# Substitutions in an antibody Fv modelled against a ribonuclease P protein

The target is the ribonuclease P protein component from *Ilumatobacter*.

Target (residues cited without a prefix): MIQRIHGRHAFSTLSRDGRRIRRSSLWCSWCPQPSSNATRVAYSIGRACGPAVTRNRLRRRLREIVRHLDQREPLPPGLLLIGAKPTATELTFDQLRTEIEQLLRAATSTPTST

Starting Fv (H: heavy, L: light, each numbered sequentially): VH: QVQLQESGPGLVKPSETLSLTCTVSGFSVTNYYYHWVRQAPGKGLEWLGVITSRLNTEYNTPFTSRLTISVDTSKNQFSLKLSSVTAADTAVYYCARQGLFAMDHWGQGTLVTVSS VL: EIVLTQSPDFQSVTPKEKVTITCRASQSVIINLHWYQQKPDQSPKLLIKHATRLASGIPSRFSGSGSGTDFTLTINSLEAEDAATYYCQQDYSDQETFGQGTKLEIK

Here is the predicted structure of the unmutated complex.
């Protein structure tokens, strides 16, 4: 179940304790919350990504991608922040989805070499 | 439809190398994480290792000196080599794909017997 | 190494009963605990991921709970097809492990 991140404490928790993953146009921060039943998501799209219309369109696309992925494979409970670099506005929907999938795999489940 | 299929010799002599291939169909092998898991007859599941989409590997510690997992992108396959086998390596060997979070697709398994 | 200990090892069960299987980790795995079902002569099948999230296509009679070290798989109205061996698995550590398994048989 996808919900919005609420409150300054949740963003502070992400900043302090979140696992950070970066890809070419997107990044994320992930902090599991075992006591929660929800996946809470926020999007960070800075002014460098363009005018408000462009940023709002990108935010809607990212939100739709996350919703579809959660319907296929429910996301684990926790806090998720997805951020965009300016180049993200040039990606197709499928390219954005591929980067989101890569971020989620790296952040939430797969062990990697140290 | 995602399918994984193990292939390789069913019989391997002690001290030799066990070599298995997992053929992936329905998607590109380079976009997911791939595991090898085995199960000795009448026993439980034992994790052997993983290869990531970035080609990094992690092996179960007792196997680090004997185990190699690799990918052949041109054949859409990944493989396992286990050297210096003994009877204790007799098992059904499974390949598995990790979706977003867990091993969501498994091959049918192939029995490998280590015997003289 | 994180050891996962399941309980019970074996249980003979009656259809329509509620069945509970536990998995205890030797140290906290937070929510990185997954459940698999293996029917006789078949490959394992993912049931539950991240302790509580039902995998695609899995009937709602299956549920999972817990975090940290203590986890539970529940079958709320057992069906004959649920006769199988159940495994918990953790991927919190780079050294992934499975529990020893819990075998359910129909009376």
């Amino acid at each position: 179940m996808i919900q919005r991140i609420h409150g300054r404490h949740a963003f502070s928790t992400l900043s302090r304790d979140g696992r950070r993953i970066r890809r070419s146009s997107l990044w994320c921060s992930w902090c599991p919350q075992p006591s929660s039943n929800a996946t809470r998501v926020a999007y960070s799209i800075g002014r460098a990504c363009g005018p408000a219309v462009t940023r709002n369109r990108l935010r809607r696309r990212l939100r739709e991608i996350v919703r579809h992925l959660d319907q296929r494979e429910p996301l684990p409970p926790g806090l998720l922040l997805i951020g965009a670099k300016p180049t993200a506005t040039e990606l197709t929907f499928d390219q954005l989805r591929t980067e989101i999938e890569q971020l989620l795999r790296a952040a939430t489940s797969t062990p990697t070499s140290t | 439809q995602v399918q994984l299929q193990e292939s390789g010799p069913g019989l391997v002599k002690p001290s030799e190398t066990l070599s298995l291939t997992c053929t992936v169909s329905g998607f590109s092998v380079t976009n997911y994480y791939y595991h090898w898991v085995r199960q000795a007859p009448g026993k439980g599941l034992e994790w052997l290792g993983v290869i990531t989409s970035r080609l990094n590997t992690e092996y179960n510690t007792p196997f680090t000196s004997r185990l190699t997992i690799s990918v052949d992108t041109s054949k859409n396959q990944f493989s396992l080599k286990l050297s210096s086998v003994t009877a204790a390596d007799t098992a059904v060997y499974y390949c598995a794909r990790q979706g977003l979070f867990a091993m969501d697709h498994w091959g049918q398994g192939t029995l490998v017997t280590v015997s003289s | 190494e994180i050891v996962l200990t399941q309980s019970p090892d074996f249980q003979s069960v009656t259809p329509k009963e509620k069945v509970t299987i536990t998995c205890r980790a030797s140290q906290s795995v937070i929510i990185n605990l997954h459940w698999y079902q293996q029917k006789p002569d078949q490959s394992p099948k993912l049931l539950i991921k991240h302790a509580t999230r039902l995998a695609s296509g899995i009937p709602s009679r299956f549920s999972g709970s817990g975090s940290g070290t203590d986890f539970t798989l529940t079958i709320n109205s057992l069906e004959a097809e649920d006769a199988a061996t159940y495994y918990c698995q953790q991927d919190y550590s780079d050294q992934e492990t499975f529990g020893q398994g819990t075998k359910l048989e129909i009376k």

All structures and all verdicts on binding come from computation rather than measurement.

## H:Y33R

The first candidate, H:Y33R in CDR-H1, is predicted to be strongly deleterious. H:Tyr33 only grazes Thr112, yet with arginine the complex cannot be modelled reliably. So slight a contact does not explain the loss, though the site may suit an aromatic ring better than a flexible, charged chain.

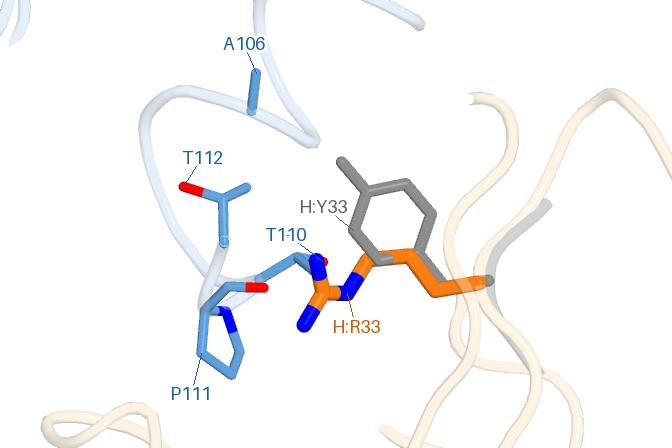
H:Y33R is overlaid on the incumbent's pose near Thr110 and Thr112, with the old side chain gray, the new orange and target residues blue. Dashes in these pictures mark polar contacts in a single prediction; some don't hold up in repeat predictions, and the text doesn't count them.

## H:F101T

In CDR-H3, H:F101T is also predicted to be strongly deleterious. H:Phe101 rests against Glu73, Leu75, Pro76 and Thr108, whereas the threonine variant has no dependable placement. A small polar residue probably cannot span this patch.

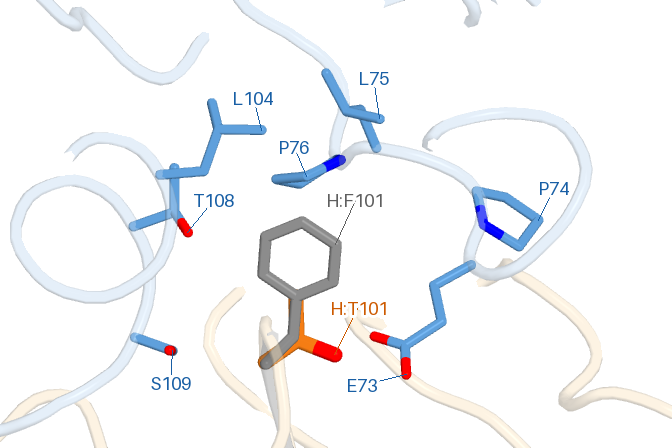
H:F101T is overlaid on the incumbent's pose beside Glu73, Leu75, Pro76 and Thr108.

## L:H50W

The prediction for L:H50W in CDR-L2 is strongly deleterious. L:His50 lies against Pro76 and hydrogen-bonds to the Thr108 backbone. Tryptophan leaves the docking uncertain, perhaps because its double ring is too bulky here.

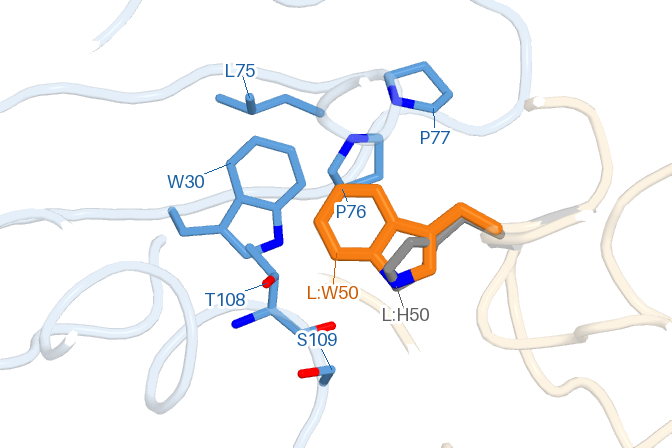
L:H50W is overlaid on the incumbent's pose near Pro76 and Thr108.

## H:S53D

H:S53D in CDR-H2 is predicted to be strongly beneficial, and this candidate becomes the incumbent. H:Ser53 has no lasting target contact, but aspartate forms a salt bridge with Arg105. The gain plausibly comes from offering a complementary charge to a residue already held by the backbones of H:Asn31 and H:Gly99.

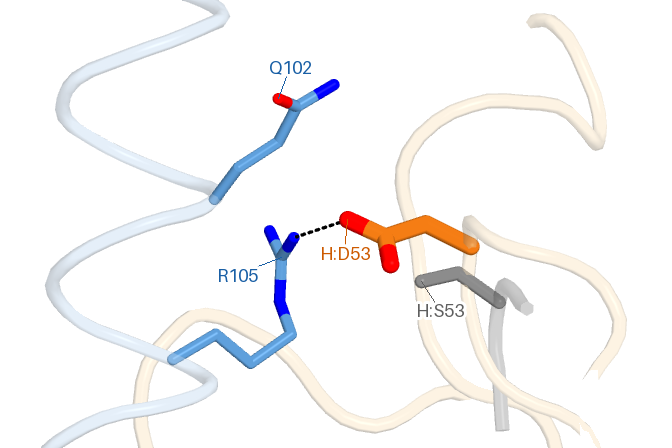
H:S53D is shown with Gln102 and Arg105.

## H:Y33K

Against the new incumbent, H:Y33K is predicted to be strongly deleterious. H:Tyr33 now packs against Arg105, while lysine merely brushes Thr110, and L:Asp94 loses its contact with Pro111. As with arginine, a charged chain seems a poor replacement for the ring's flat surface.

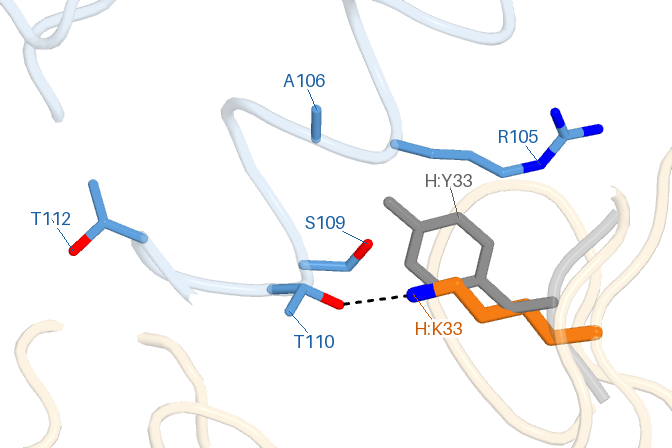
H:Y33K appears beside Arg105, Thr110 and Thr112.

## H:E58H, H:D104L and L:Q95P

Together, H:E58H, H:D104L and L:Q95P are predicted to be beneficial, and all are carried forward. In CDR-H2, H:His58 settles against Thr112, which glutamate only skimmed. In CDR-H3, H:Leu104 removes a negative charge near Glu73, while L:Pro95 in CDR-L3, like the glutamine before it, makes no persistent contact. Elsewhere, H:Tyr32 gains packing with Arg105 and L:Asp94 loses Pro111. Relief of repulsion is a plausible contributor, but no substitution is isolated.

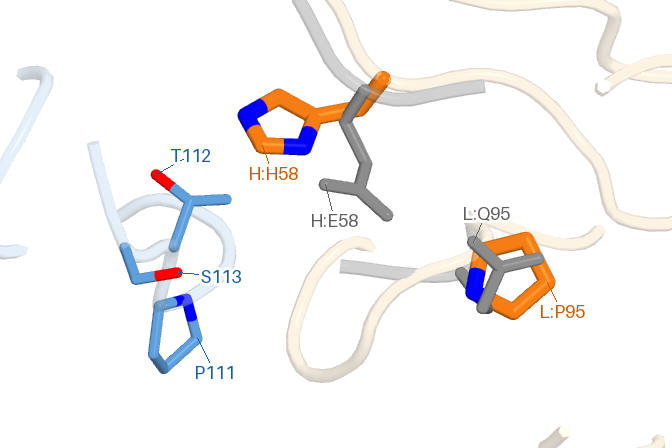
H:E58H and L:Q95P are shown with Pro111, Thr112 and Ser113.

## H:Y33D, H:N56D and H:L100R

Combining H:Y33D, H:N56D and H:L100R is predicted to be strongly deleterious, and no trustworthy complex emerges. The incumbent's H:Leu100 nestles against Leu69, Glu73 and Glu101, H:Tyr33 supports Arg105, and H:Asn56 hardly reaches Thr114. Charging two packing positions may be costly, although their effects cannot be separated.

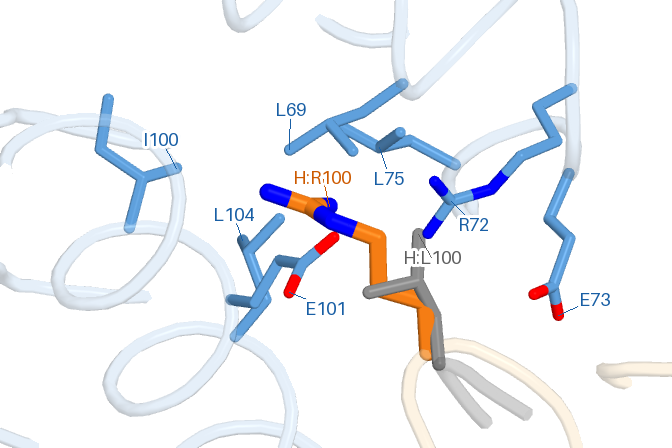
H:L100R is overlaid on the incumbent's pose among Leu69, Glu73 and Glu101.

## H:H58Y

H:H58Y is predicted to be neutral, so histidine stays. Both rings lie against Thr112, suggesting that either supplies enough surface.

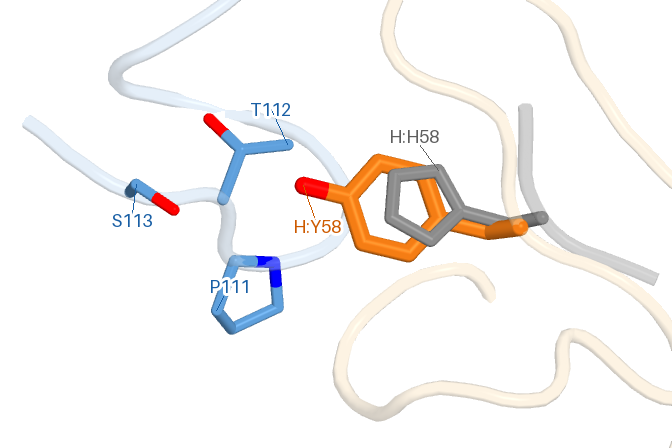
H:H58Y appears with Pro111, Thr112 and Ser113.

## H:L100T, H:F101N and L:Y92E

The candidate carrying H:L100T, H:F101N and L:Y92E is predicted to be deleterious. H:Thr100 keeps the backbone hydrogen bond to Glu73, adds another to that residue and meets Leu104, but loses leucine's packing. H:Asn101 trades the ring's broad contact for a hydrogen bond to Thr108, and L:Glu92 remains peripheral. CDR-L2 gains contacts, while L:Asp91 loses its bonds to Thr110. The new polar interactions apparently fail to repay these losses.

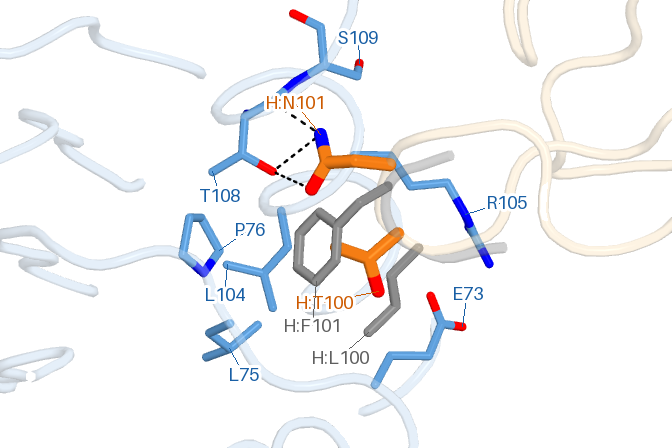
H:L100T and H:F101N are shown with Glu73, Leu104 and Thr108.

## L:Y92N

A neutral effect is predicted for L:Y92N in CDR-L3, and the incumbent stands. Tyrosine and asparagine both only skim Thr110 and Pro111, so little seems to depend on this side chain.

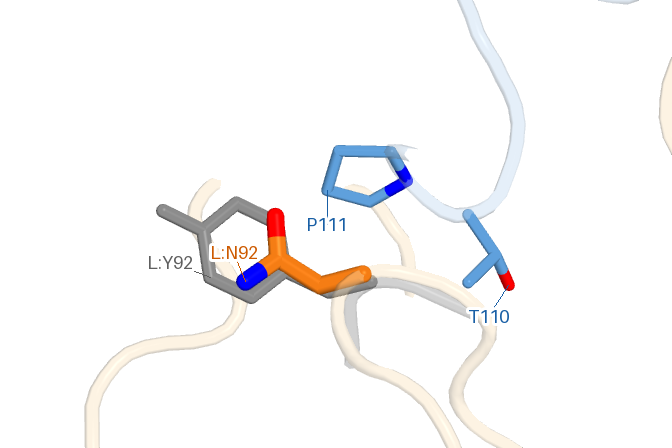
L:Y92N appears beside Thr110 and Pro111.

## L:I30W

In CDR-L1, L:I30W is predicted to be strongly deleterious. Both residues pack against Pro32, so the contacts do not explain the result. The site may prefer isoleucine's compact, nonpolar shape.

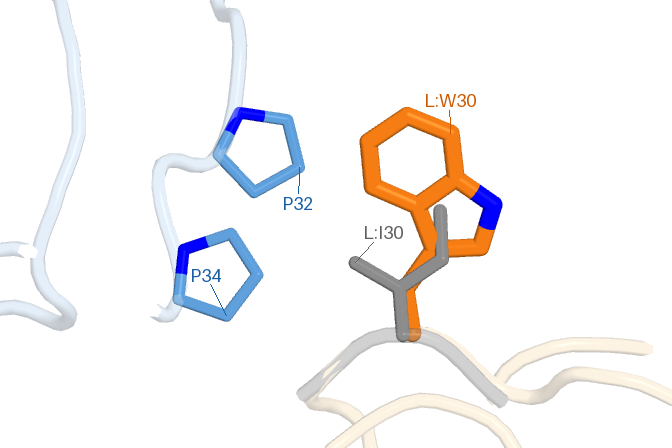
L:I30W is shown with Pro32 and Pro34.

## H:R54E, H:H58Y and L:I30T

Jointly, H:R54E, H:H58Y and L:I30T are predicted to be strongly deleterious. H:Glu54 turns a like-charge encounter with Arg23 into a salt bridge. However, L:Thr30 lets go of Pro32, H:Tyr58 slips off Thr112, and L:Asp91 exchanges a bond to Thr110 for packing against Ser109. Since H:H58Y alone is predicted to be neutral, losing L:Ile30 is a reasonable but unproven suspect. A new salt bridge does not guarantee a better design.

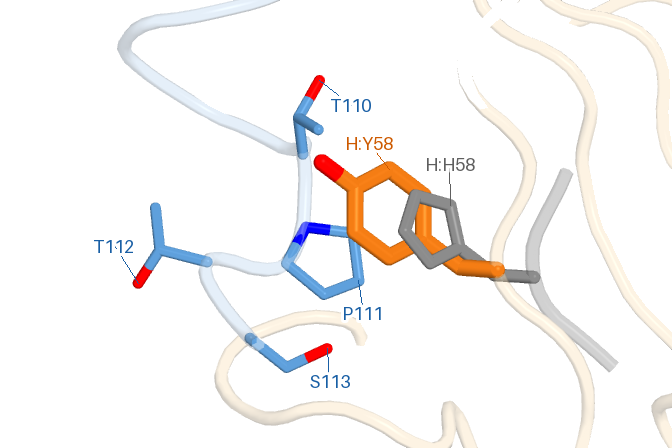
H:H58Y appears with Thr110, Pro111, Thr112 and Ser113.

## L:L54I

The conservative CDR-L2 substitution L:L54I is predicted to be neutral and is not retained. Leucine's glancing contact with Pro74 disappears, apparently at little cost.

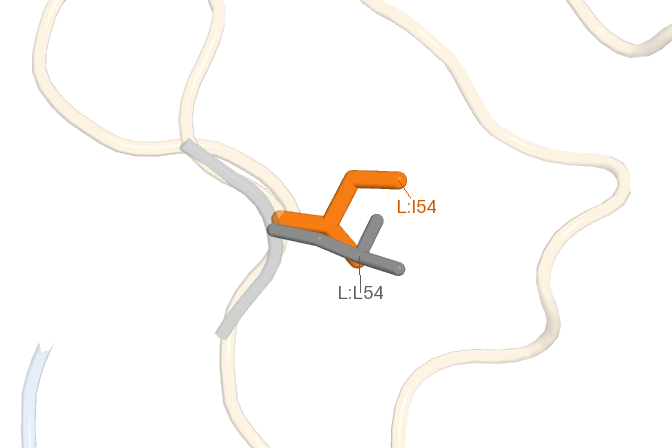
L:L54I is shown with no target residue near enough to draw.

## L:K49H

The framework substitution L:K49H is predicted to be beneficial and joins the incumbent. Lysine's salt bridge with Glu73 gives way to a histidine hydrogen bond to the Pro74 backbone. Meanwhile, H:Phe101 reaches Leu104, L:His50 bonds to the Thr108 backbone and L:Arg53 leans on Leu75. The shorter side chain may let the surrounding loops fit more closely.

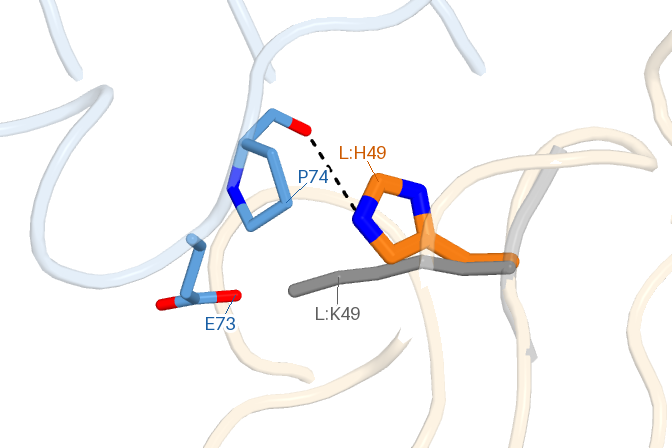
L:K49H appears beside Glu73 and Pro74.

## L:H50Q, L:L54F and L:S56D

As a group, L:H50Q, L:L54F and L:S56D are predicted to be neutral, leaving the incumbent in place. L:Gln50 keeps the Pro76 contact without the Thr108 bond, and the other two positions stay marginal. Gains elsewhere, including a bond from H:Gln98 to Ser109, may offset this loss and reduced packing by H:Phe101 and L:Asp91.

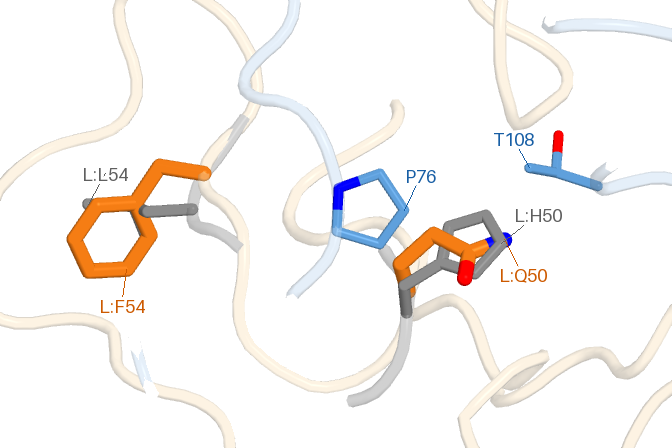
L:H50Q and L:L54F are shown with Pro76 and Thr108.

## H:R54E, L:I31V and L:D91T

For H:R54E, L:I31V and L:D91T, the prediction is again neutral, and none is kept. H:Glu54 removes the like charge near Arg23 but forms no salt bridge here. The smaller L:Val31 holds Pro34 while losing Pro32 and Pro77, and L:Thr91 retains only a backbone bond to Thr110. Light-chain bonds to Thr108 also vanish, perhaps balanced by new ones from L:Thr52 to Asn37 and H:Gln98 to Ser109.

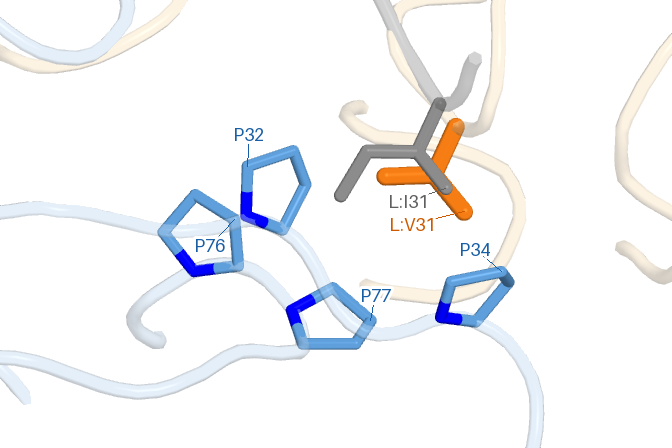
L:I31V appears among Pro32, Pro34, Pro76 and Pro77.

## L:R53S

L:R53S in CDR-L2 is predicted to be neutral and is not adopted. Arginine hydrogen-bonds to Asn37, Thr39 and Leu75 and lies along Pro74 to Pro77, a stretch that serine scarcely reaches. L:Ser56 gains a bond to the Arg72 backbone, but the contacts do not readily explain why so much can be lost without penalty.

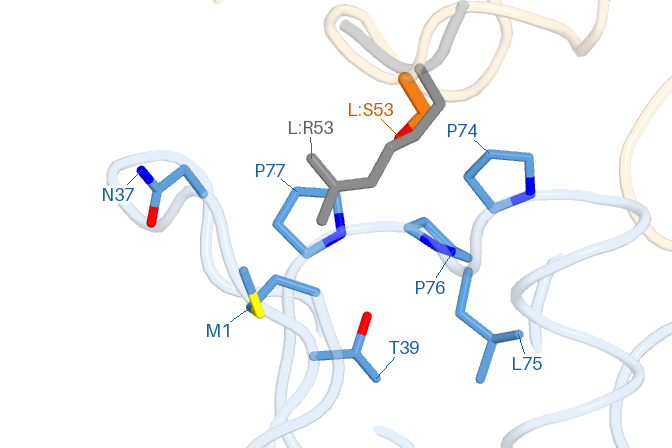
L:R53S is shown with Asn37, Thr39 and Pro74 to Pro77.

## The design carrying H:S53D, H:E58H, H:D104L, L:K49H and L:Q95P

The best design overall has a confidently modelled interface and is predicted to bind far better than the starting Fv.

Its sequence is: VH: QVQLQESGPGLVKPSETLSLTCTVSGFSVTNYYYHWVRQAPGKGLEWLGVITDRLNTHYNTPFTSRLTISVDTSKNQFSLKLSSVTAADTAVYYCARQGLFAMLHWGQGTLVTVSS VL: EIVLTQSPDFQSVTPKEKVTITCRASQSVIINLHWYQQKPDQSPKLLIHHATRLASGIPSRFSGSGSGTDFTLTINSLEAEDAATYYCQQDYSDPETFGQGTKLEIK

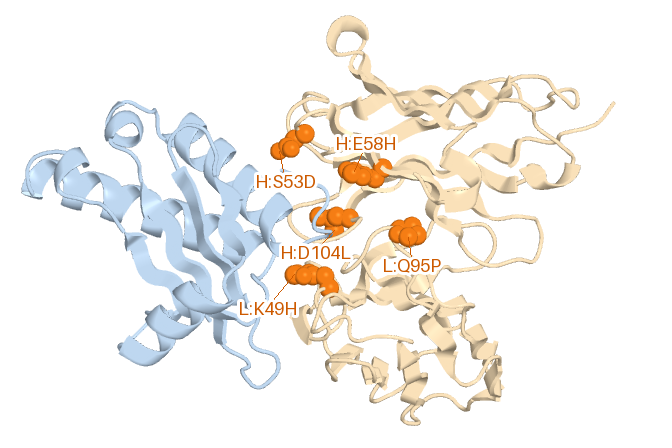
The whole complex shows the target in pale blue and the Fv in pale orange, with substituted side chains as orange spheres.

The predictions favor a hydrophobic CDR-H3 tip, with H:Leu100 against Leu69 and aromatic H:Phe101 across Leu75, Pro76 and Thr108. Around Arg105 they favor aromatic H:Tyr33 and acidic H:Asp53, although the latter's salt bridge is not among the final model's contacts. On the light chain, they prefer compact, nonpolar L:Ile30 at Pro32 and L:His49 at the Pro74 backbone. Uncharged H:Leu104 near Glu73 and the H:His58 ring at Thr112 are supported only as part of a group.

The models disfavor charged replacements for H:Tyr33, small polar residues at the CDR-H3 tip, and tryptophan in place of L:Ile30 or L:His50, while tolerating the single substitutions at L:Arg53, L:Leu54 and L:Tyr92. Overall, they favor added polar contacts where the central packing is preserved.